Interviewer: The target is a Lar family restriction alleviation protein from Massiliimalia timonensis, possibly just one domain: MKTNKLFSCPFCGGQAELKQVNVYGRCGYRVTCTKCHCSTNLIATGINILNNEEITTEVAQNRAVSLWQKRTKQSIIQKRC

The starting binder is an antibody Fv, numbered sequentially along each chain: VH: QVQLVQSGAEVKKPGSSVKVSCKASGGTIRKLEISWVRQAPGQGLEWMGWIDIRYGKTNYAQKFQGRVIITADESSNTAYMELNSLKSEDTAVYYCAKDGFAQLSEDGSNFVSVIDIWGQGTMVTVSS VL: DIVLTQTPLSLPVSLGDQASISCRSSQSLVGSDVATGFHWYLQKPGQSPKLLIYKVSDRFSGVPDRFSGSGSGTDFTLKISRVEAEDLGVYFCSQVDLNAITTFGAGTKLELK

Predicted complex (target, then binder):
């Protein structure tokens, strides 16, 4: 999936990137601001045991981008160190 | 819902190898991640390793490094665990189990990995 | 390697009793971007283990509300408000670390007095 034209960060105006993250041995995706490090939640790939839905790489990437493009406080979490 | 059906009980001599099969039904194995867990008689659960069949990635518990090989064959819809250089201490029931994740919403909150579906188990007895 | 220590190893009860099982982790199980990978399983006699509680406190599908899980960091607890005959068996805690390495506690046998 192409991630061209990600909106700038709603908090700091920085450039955003779609990031692959490996957690629990599993590939997941989120969009992160490269400057302030706010991000969407991680969207995991694999089989969700709660509803038996398969989350493919494409689905996970598209969901992460969609959350970022909404540009709301609910879809984007400011990072806290 | 995927179900996991394992091969039958085996009796082996020390120094030999065993290969336990785990066939998926109600779904394809190529989308699954499979863990192998064993249980010695009267004892607890011991995780041996895991395979992500999509990407061919494996990870093994340190105790079993060099002795265990976990594989999958998509054409037969079956995962395998091979344990080499058997000892009497390897007498146990061997389980395959589906390793998935739990995530409550499309926004990705509360993601966690978890084993949810277990095969019926395969008794492997190692005796001289 | 994360070690899980369950207490007690055996828990004799009468039906209708409350039961409490503890699991202590050798390392803190805190998540930053993800939930804590700490789960409870029940193995009834002659059966495979079955998922009971995932993510510390969430009941898996079909698990009665008399089961509750709690805890954080290193200390986790499973409680049964009123034990029924179908609850007898061995309870295992488990954790999965961020590298997908799973470990189990030694088990707690819930049995009739």
């Amino acid at each position: 999936m192409k991630t061209n034209k990600l909106f700038s960060c709603p908090f700091c105006g920085g450039q955003a990137e779609l990031k692959q993250v490996n957690v629990y041995g599993r590939c997941g995706y989120r969009v992160t601001c490269t400057k302030c490090h706010c991000s969407t939640n991680l969207i995991a790939t694999g089989i969700n045991i709660l509803n038996n839905e398969e989350i493919t790489t494409e689905v996970a990437q598209n969901r992460a981008v969609s959350l970022w493009q909404k540009r709301t406080k609910q879809s984007i979490i400011q990072k806290r160190c | 819902q995927v179900q996991l059906v394992q091969s039958g009980a085996e009796v082996k001599k020390p120094g030999s190898s065993v290969k336990v099969s785990c066939k998926a039904s109600g779904g394809t194995i190529r989308k699954l991640e499979i863990s192998w867990v064993r249980q010695a008689p009267g004892q607890g659960l011991e995780w041996m390793g895991w395979i992500d069949i999509r990407y061919g990635k494996t990870n093994y518990a340190q105790k079993f490094q060099g002795r265990v090989i976990i594989t999958a064959d998509e054409s037969s819809n079956t995962a395998y665990m091979e344990l080499n250089s058997l000892k009497s201490e390897d007498t146990a029931v061997y389980y395959c189990a589906k390793d998935g994740f739990a995530q409550l919403s499309e926004d990705g909150s509360n993601f966690v990995s978890v084993i949810d579906i277990w095969g019926q188990g395969t008794m492997v007895t190692v005796s001289s | 390697d994360i070690v899980l220590t369950q207490t007690p190893l055996s828990l004799p009860v009468s039906l209708g009793d409350q039961a409490s099982i503890s699991c202590r982790s050798s390392q803190s199980l805190v998540g930053s971007d993800v939930a804590t990978g700490f789960h409870w399983y029940l193995q009834k006699p002659g059966q495979s283990p079955k998922l009971l509680i995932y993510k510390v406190s969430d009941r898996f599908s079909g698990v009665p509300d008399r089961f509750s899980g709690s805890g954080s960091g290193t200390d986790f607890t499973l409680k049964i408000s009123r034990v029924e005959a179908e609850d007898l068996g061995v309870y295992f805690c488990s954790q999965v670390d961020l590298n997908a390495i799973t470990t189990f506690g030694a088990g707690t046998k819930l049995e009739l007095k």

Where do they meet?

Designer: Mainly at the target's V23 to R26 and its loop from N41 to I55, with R30, R63 and L67 nearby. Every structure and outcome here is a computed prediction about the interface, not a measurement.

Interviewer: The first trial is VH G100->I/F101->A. G100's backbone hydrogen-bonds to target R26, while F101 packs against R26, A44 through N48, and I55.

Designer: The modelled interaction gets weaker, with no reliable pose. Alanine may fill too little space, or isoleucine may crowd the glycine's position.

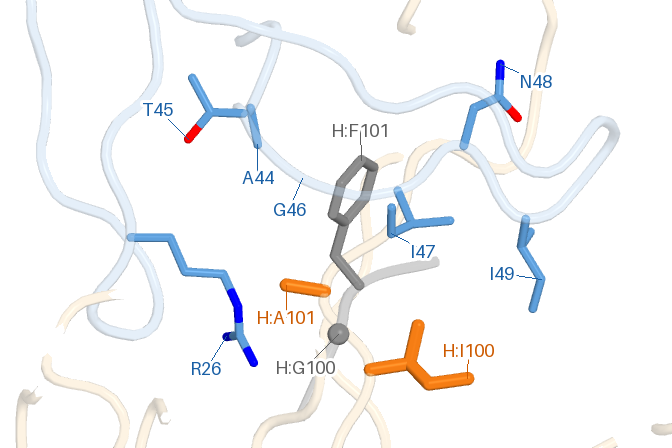
VH G100->I/F101->A near target R26 and A44 through I49, with old side chains gray, new ones orange and target residues blue. Here and below, any dashes link polar atoms that lie close in one sampled model; the discussion ignores those that don't recur across predictions.

Interviewer: What about VL V34->T/Y54->S/D97->E? V34 touches target V23 and Y24, Y54 touches L50, and D97 grazes Y24.

Designer: It underperforms in silico and finds no convincing placement. Losing hydrophobic surface at VL 34 or 54 could be responsible.

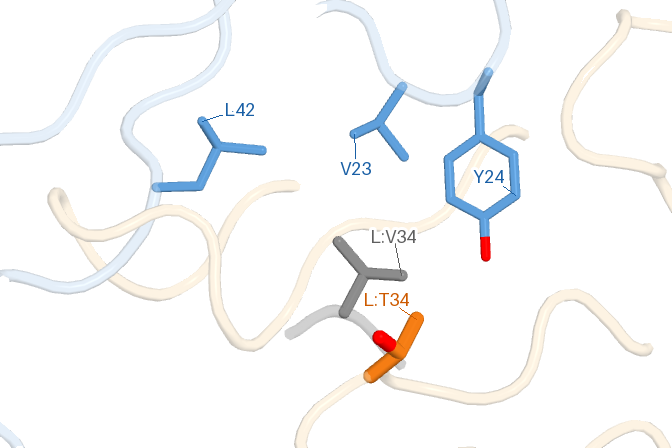
VL V34->T, overlaid on the earlier pose, near target V23, Y24 and L42.

Interviewer: And VH E106->W/S109->Q? E106 forms a salt bridge with target R63, and S109 brushes N41.

Designer: That is predicted to be neutral. Tryptophan lies against target R63, S66 and L67, perhaps offsetting the lost charge pair. Glutamine still only brushes N41.

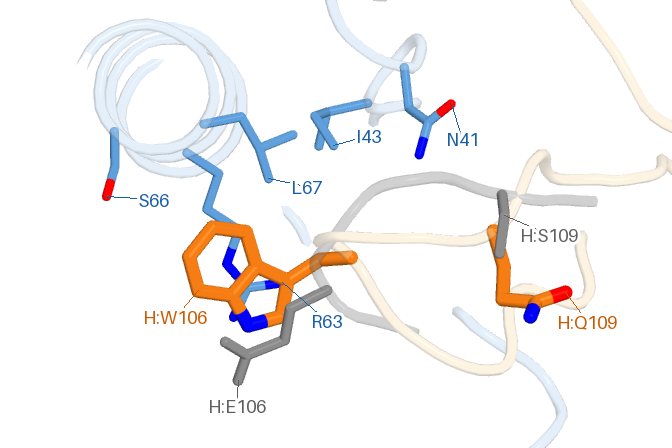
VH E106->W/S109->Q near target N41, R63, S66 and L67.

Interviewer: Take VH F101->I alone, replacing the ring that spans target R26, A44 through N48, and I55.

Designer: The modelled interaction gets stronger, making this the current lead. Isoleucine packs against just R26 and N48 but keeps the backbone hydrogen bonds to I47 and I49, and VH S113 gains a bond to R26. That backbone pairing may matter more than the ring's reach.

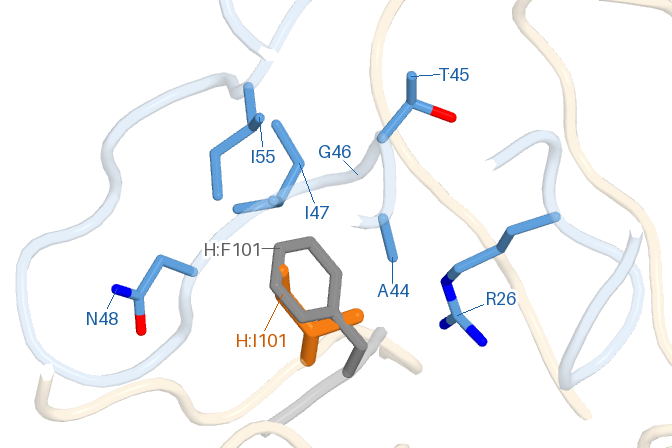
VH F101->I near target R26, A44 through N48, and I55.

Interviewer: Next comes VL F60->I/D97->G. These now barely reach target I49 and Y24, respectively.

Designer: The score is essentially level with the current lead. I60 has no steady contact and G97 still skims Y24, so both positions seem peripheral.

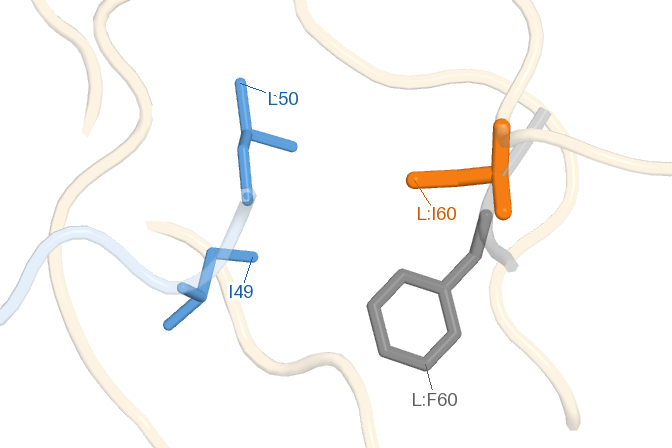
VL F60->I near target I49 and L50.

Interviewer: Suppose that same ring at the edge of target I49 changes by VL F60->L?

Designer: The swap is predicted to be neutral. Leucine grazes I49 too, suggesting the aromatic ring contributes little.

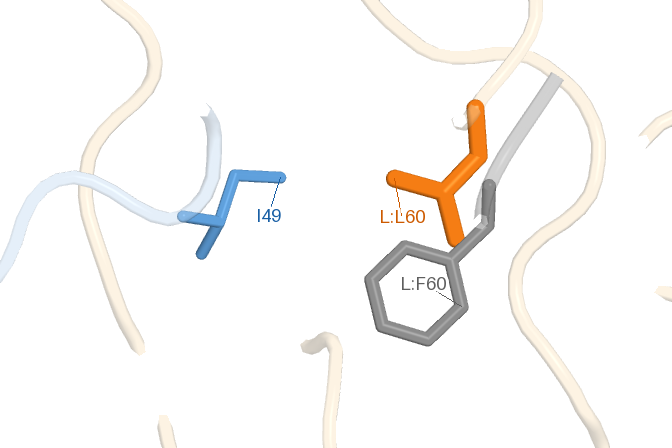
VL F60->L beside target I49.

Interviewer: How about VH S113->P? The serine touches target Y24 and hydrogen-bonds to R26.

Designer: It holds even in silico. Proline loses the hydrogen bond but packs against both residues, which may compensate.

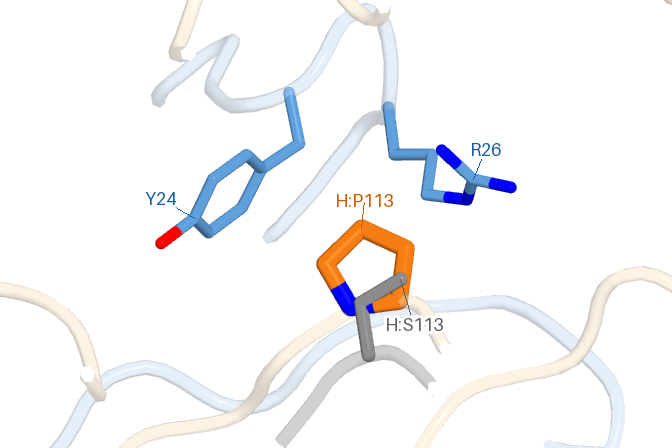
VH S113->P near target Y24 and R26.

Interviewer: And VH S109->F/S113->D, changing the serine that skims target N41 and the one contacting Y24 and R26?

Designer: That is predicted to be strongly deleterious, and no dependable pose emerges. Phenylalanine may be too bulky, or burying a charge beside Y24 may be costly despite the nearby arginine.

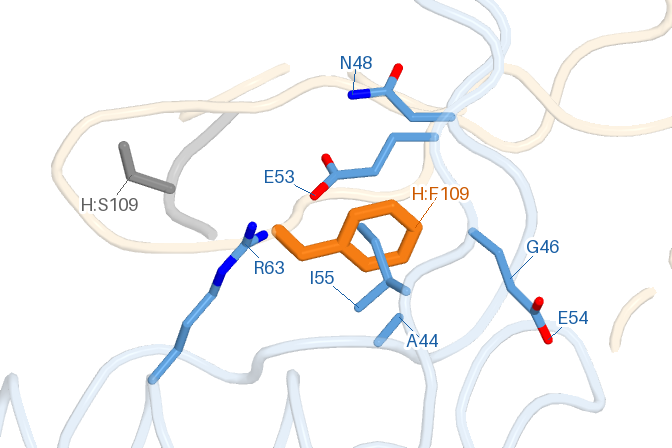
VH S109->F, overlaid on the earlier pose, near target A44, G46, N48, I55 and R63.

Interviewer: VH W50 rests on target G25. What does W50->Y do?

Designer: The modelled interaction hardly changes. Tyrosine only brushes Y24 and G25, so the larger ring looks dispensable.

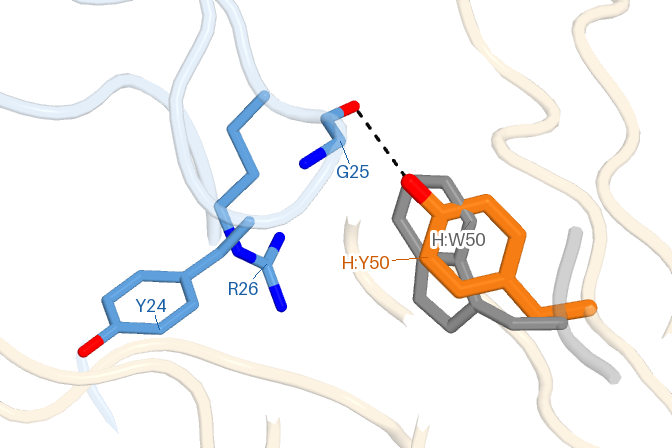
VH W50->Y near target Y24, G25 and R26.

Interviewer: Consider VH K31->D/R54->Y/S109->D. K31 forms a salt bridge with target E54, R54 grazes T45, G46, E54 and I55, and S109 skims N41.

Designer: This is predicted to destabilize the complex, and the pose is uncertain. Removing two positive charges and adding an acid near target E54 plausibly causes repulsion, though no swap is isolated.

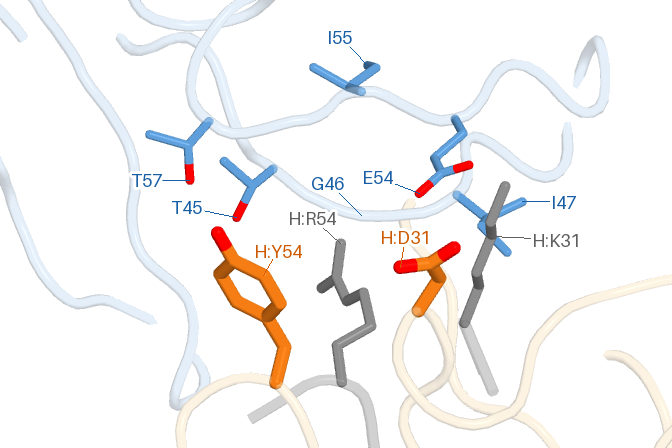
VH K31->D/R54->Y near target T45, G46, E54 and I55.

Interviewer: What of VH I29->S/Q103->V? I29 has no steady contact, and Q103's backbone hydrogen-bonds to target N48.

Designer: The pair outperforms in silico and becomes the current lead. Valine keeps that bond and adds packing against N48, while VH I101 picks up G46. A compact branched side chain may suit this loop, although S29 could help without touching the target.

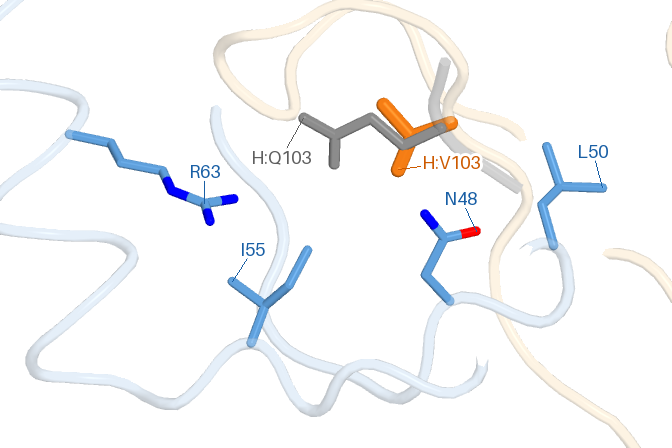
VH Q103->V near target N48, L50, I55 and R63.

Interviewer: Now VH V112->T/D116->Y with VL V96->I. V112 grazes target Y24, D116 touches I49, and V96 packs against Y24.

Designer: Together they are predicted to be neutral. Each new residue keeps its predecessor's partner, so these positions appear tolerant.

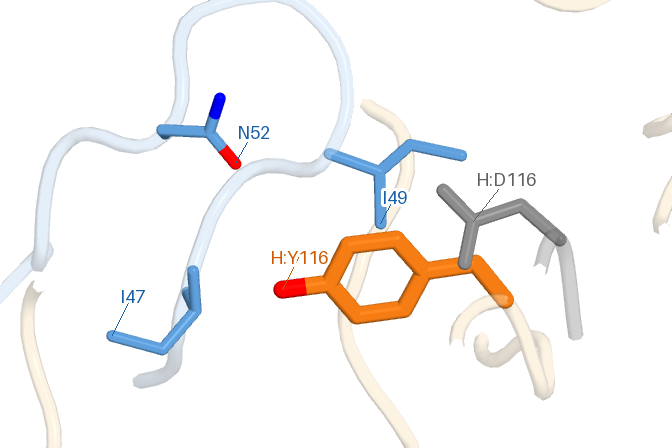
VH D116->Y near target I47, I49 and N52.

Interviewer: Then VH G108->R/F111->Y/S113->G? G108 skims target L42 through A44 and R63, F111 packs against V23, Y24, L42 and A44, and S113 touches Y24.

Designer: The variant is inferior by the score. R108 finds no steady partner, Y111 trades V23 and Y24 for R26, and G113 leaves Y24. Thinner coverage of Y24 is one possible cause.

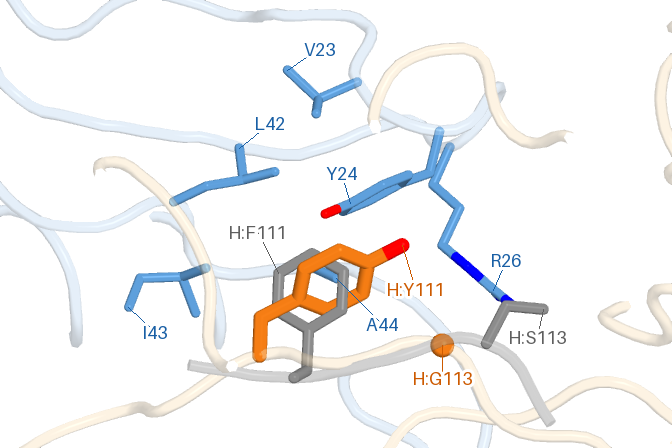
VH F111->Y/S113->G near target V23, Y24, R26, L42 and A44.

Interviewer: What if only that ring among target V23, Y24, L42 and A44 changes, by VH F111->M?

Designer: The modelled interaction weakens. Methionine retains Y24 and A44 but loses V23 and L42. A flexible chain probably fills this hydrophobic patch less well than a flat ring.

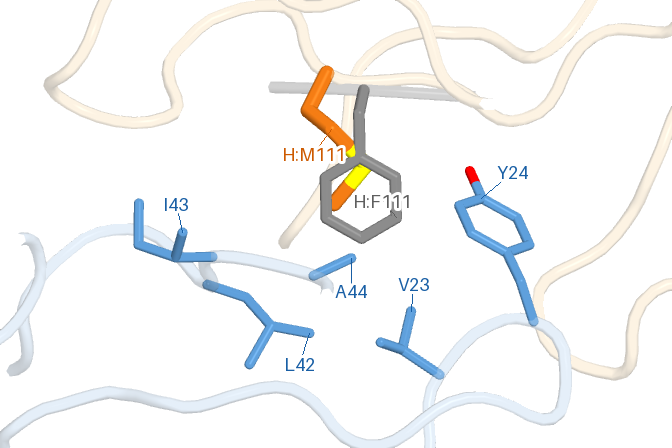
VH F111->M near target V23, Y24, L42 and A44.

Interviewer: How does VH R30->K/D52->N/E106->P fare? None of those three steadily touches the target in the current lead.

Designer: It is predicted to be beneficial and takes over as the current lead. Only P106 reaches the target, just brushing R63, so contacts don't explain the gain. Proline might stiffen CDR-H3.

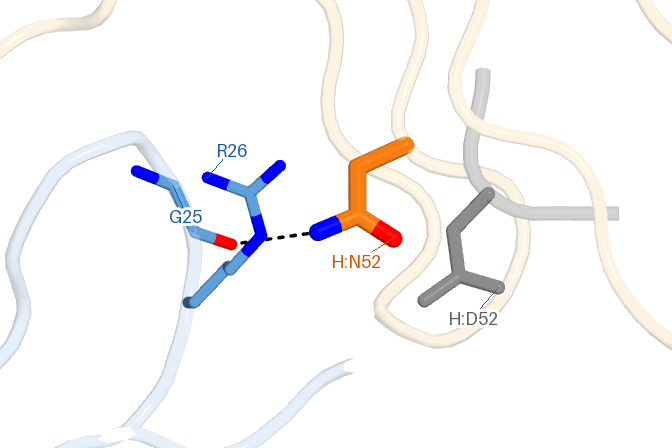
VH D52->N near target G25 and R26.

Interviewer: And VH D99->E, where the aspartate barely reaches target R26?

Designer: That is superior by the score, so it carries forward. Glutamate still only grazes R26, but VH S113 regains a hydrogen bond to it that had lapsed. The benefit may be indirect.

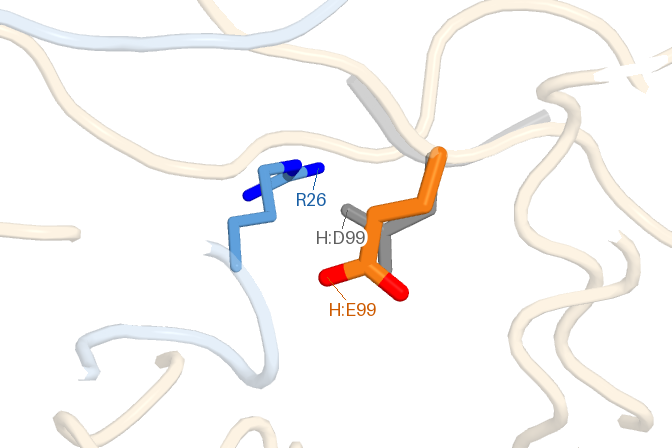
VH D99->E beside target R26.

Interviewer: What about VH S109->T/F111->W? S109 now packs against target N41, and F111 covers V23, Y24, L42 and A44.

Designer: The modelled interaction gets much weaker. Threonine adds L67, and tryptophan adds R26 and a hydrogen bond to L42's backbone. However, VH G108 loses its backbone pairing with A44, and VH I101 loses N48. Extra bulk from either swap may displace the loop.

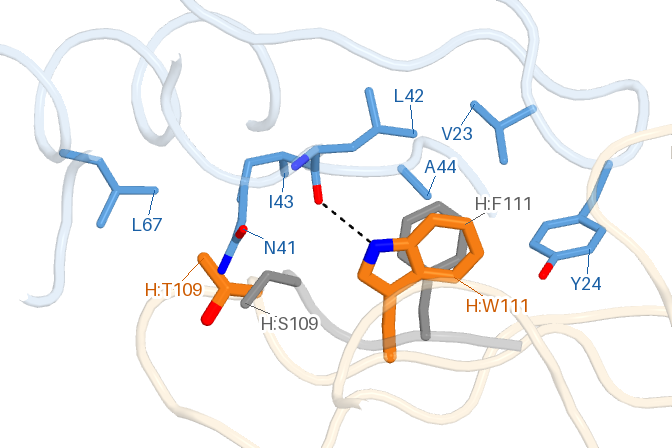
VH S109->T/F111->W near target V23, Y24, N41, L42, A44 and L67.

Interviewer: Which design comes out best overall?

Designer: The one carrying VH I29->S/R30->K/D52->N/D99->E/F101->I/Q103->V/E106->P, with VL unchanged. It far outperforms the start in silico, and its interface is predicted with moderate confidence.

Its sequence is: VH: QVQLVQSGAEVKKPGSSVKVSCKASGGTSKKLEISWVRQAPGQGLEWMGWINIRYGKTNYAQKFQGRVIITADESSNTAYMELNSLKSEDTAVYYCAKEGIAVLSPDGSNFVSVIDIWGQGTMVTVSS VL: DIVLTQTPLSLPVSLGDQASISCRSSQSLVGSDVATGFHWYLQKPGQSPKLLIYKVSDRFSGVPDRFSGSGSGTDFTLKISRVEAEDLGVYFCSQVDLNAITTFGAGTKLELK

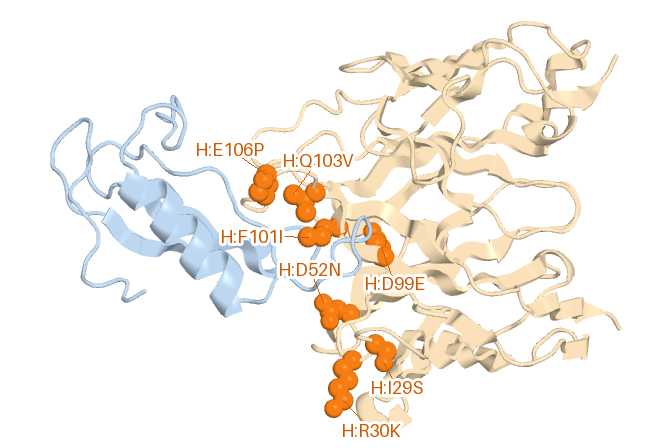
The whole final complex, with the target pale blue, the binder pale orange and side chains that differ from the start as orange spheres.

Interviewer: So what does this target want from a binder?

Designer: The predictions favor a CDR-H3 whose backbone bonds to target A44 and I47 through I49, with branched hydrophobic residues at VH 101 and 103. They favor phenylalanine at VH 111, since every variant replacing it falls behind. Target Y24 is enclosed by that ring and VL V34, V96 and L98, while VH L104 and VL Y54 cover L50. Complementary charges persist: VH K31 with target E54, VH E33 with R26, and VL D33 with R30. Glutamate is preferred to aspartate at VH 99, whereas VH 50 and VL 60 tolerate other hydrophobic residues.

Combined swaps also warn, less certainly, against an acid at VH 31 or 113, bulk at VH 100 or 108, alanine at VH 101, and polar replacements at VL 34 and 54. Extra contacts are not favored when they appear to cost the loop its backbone pairing.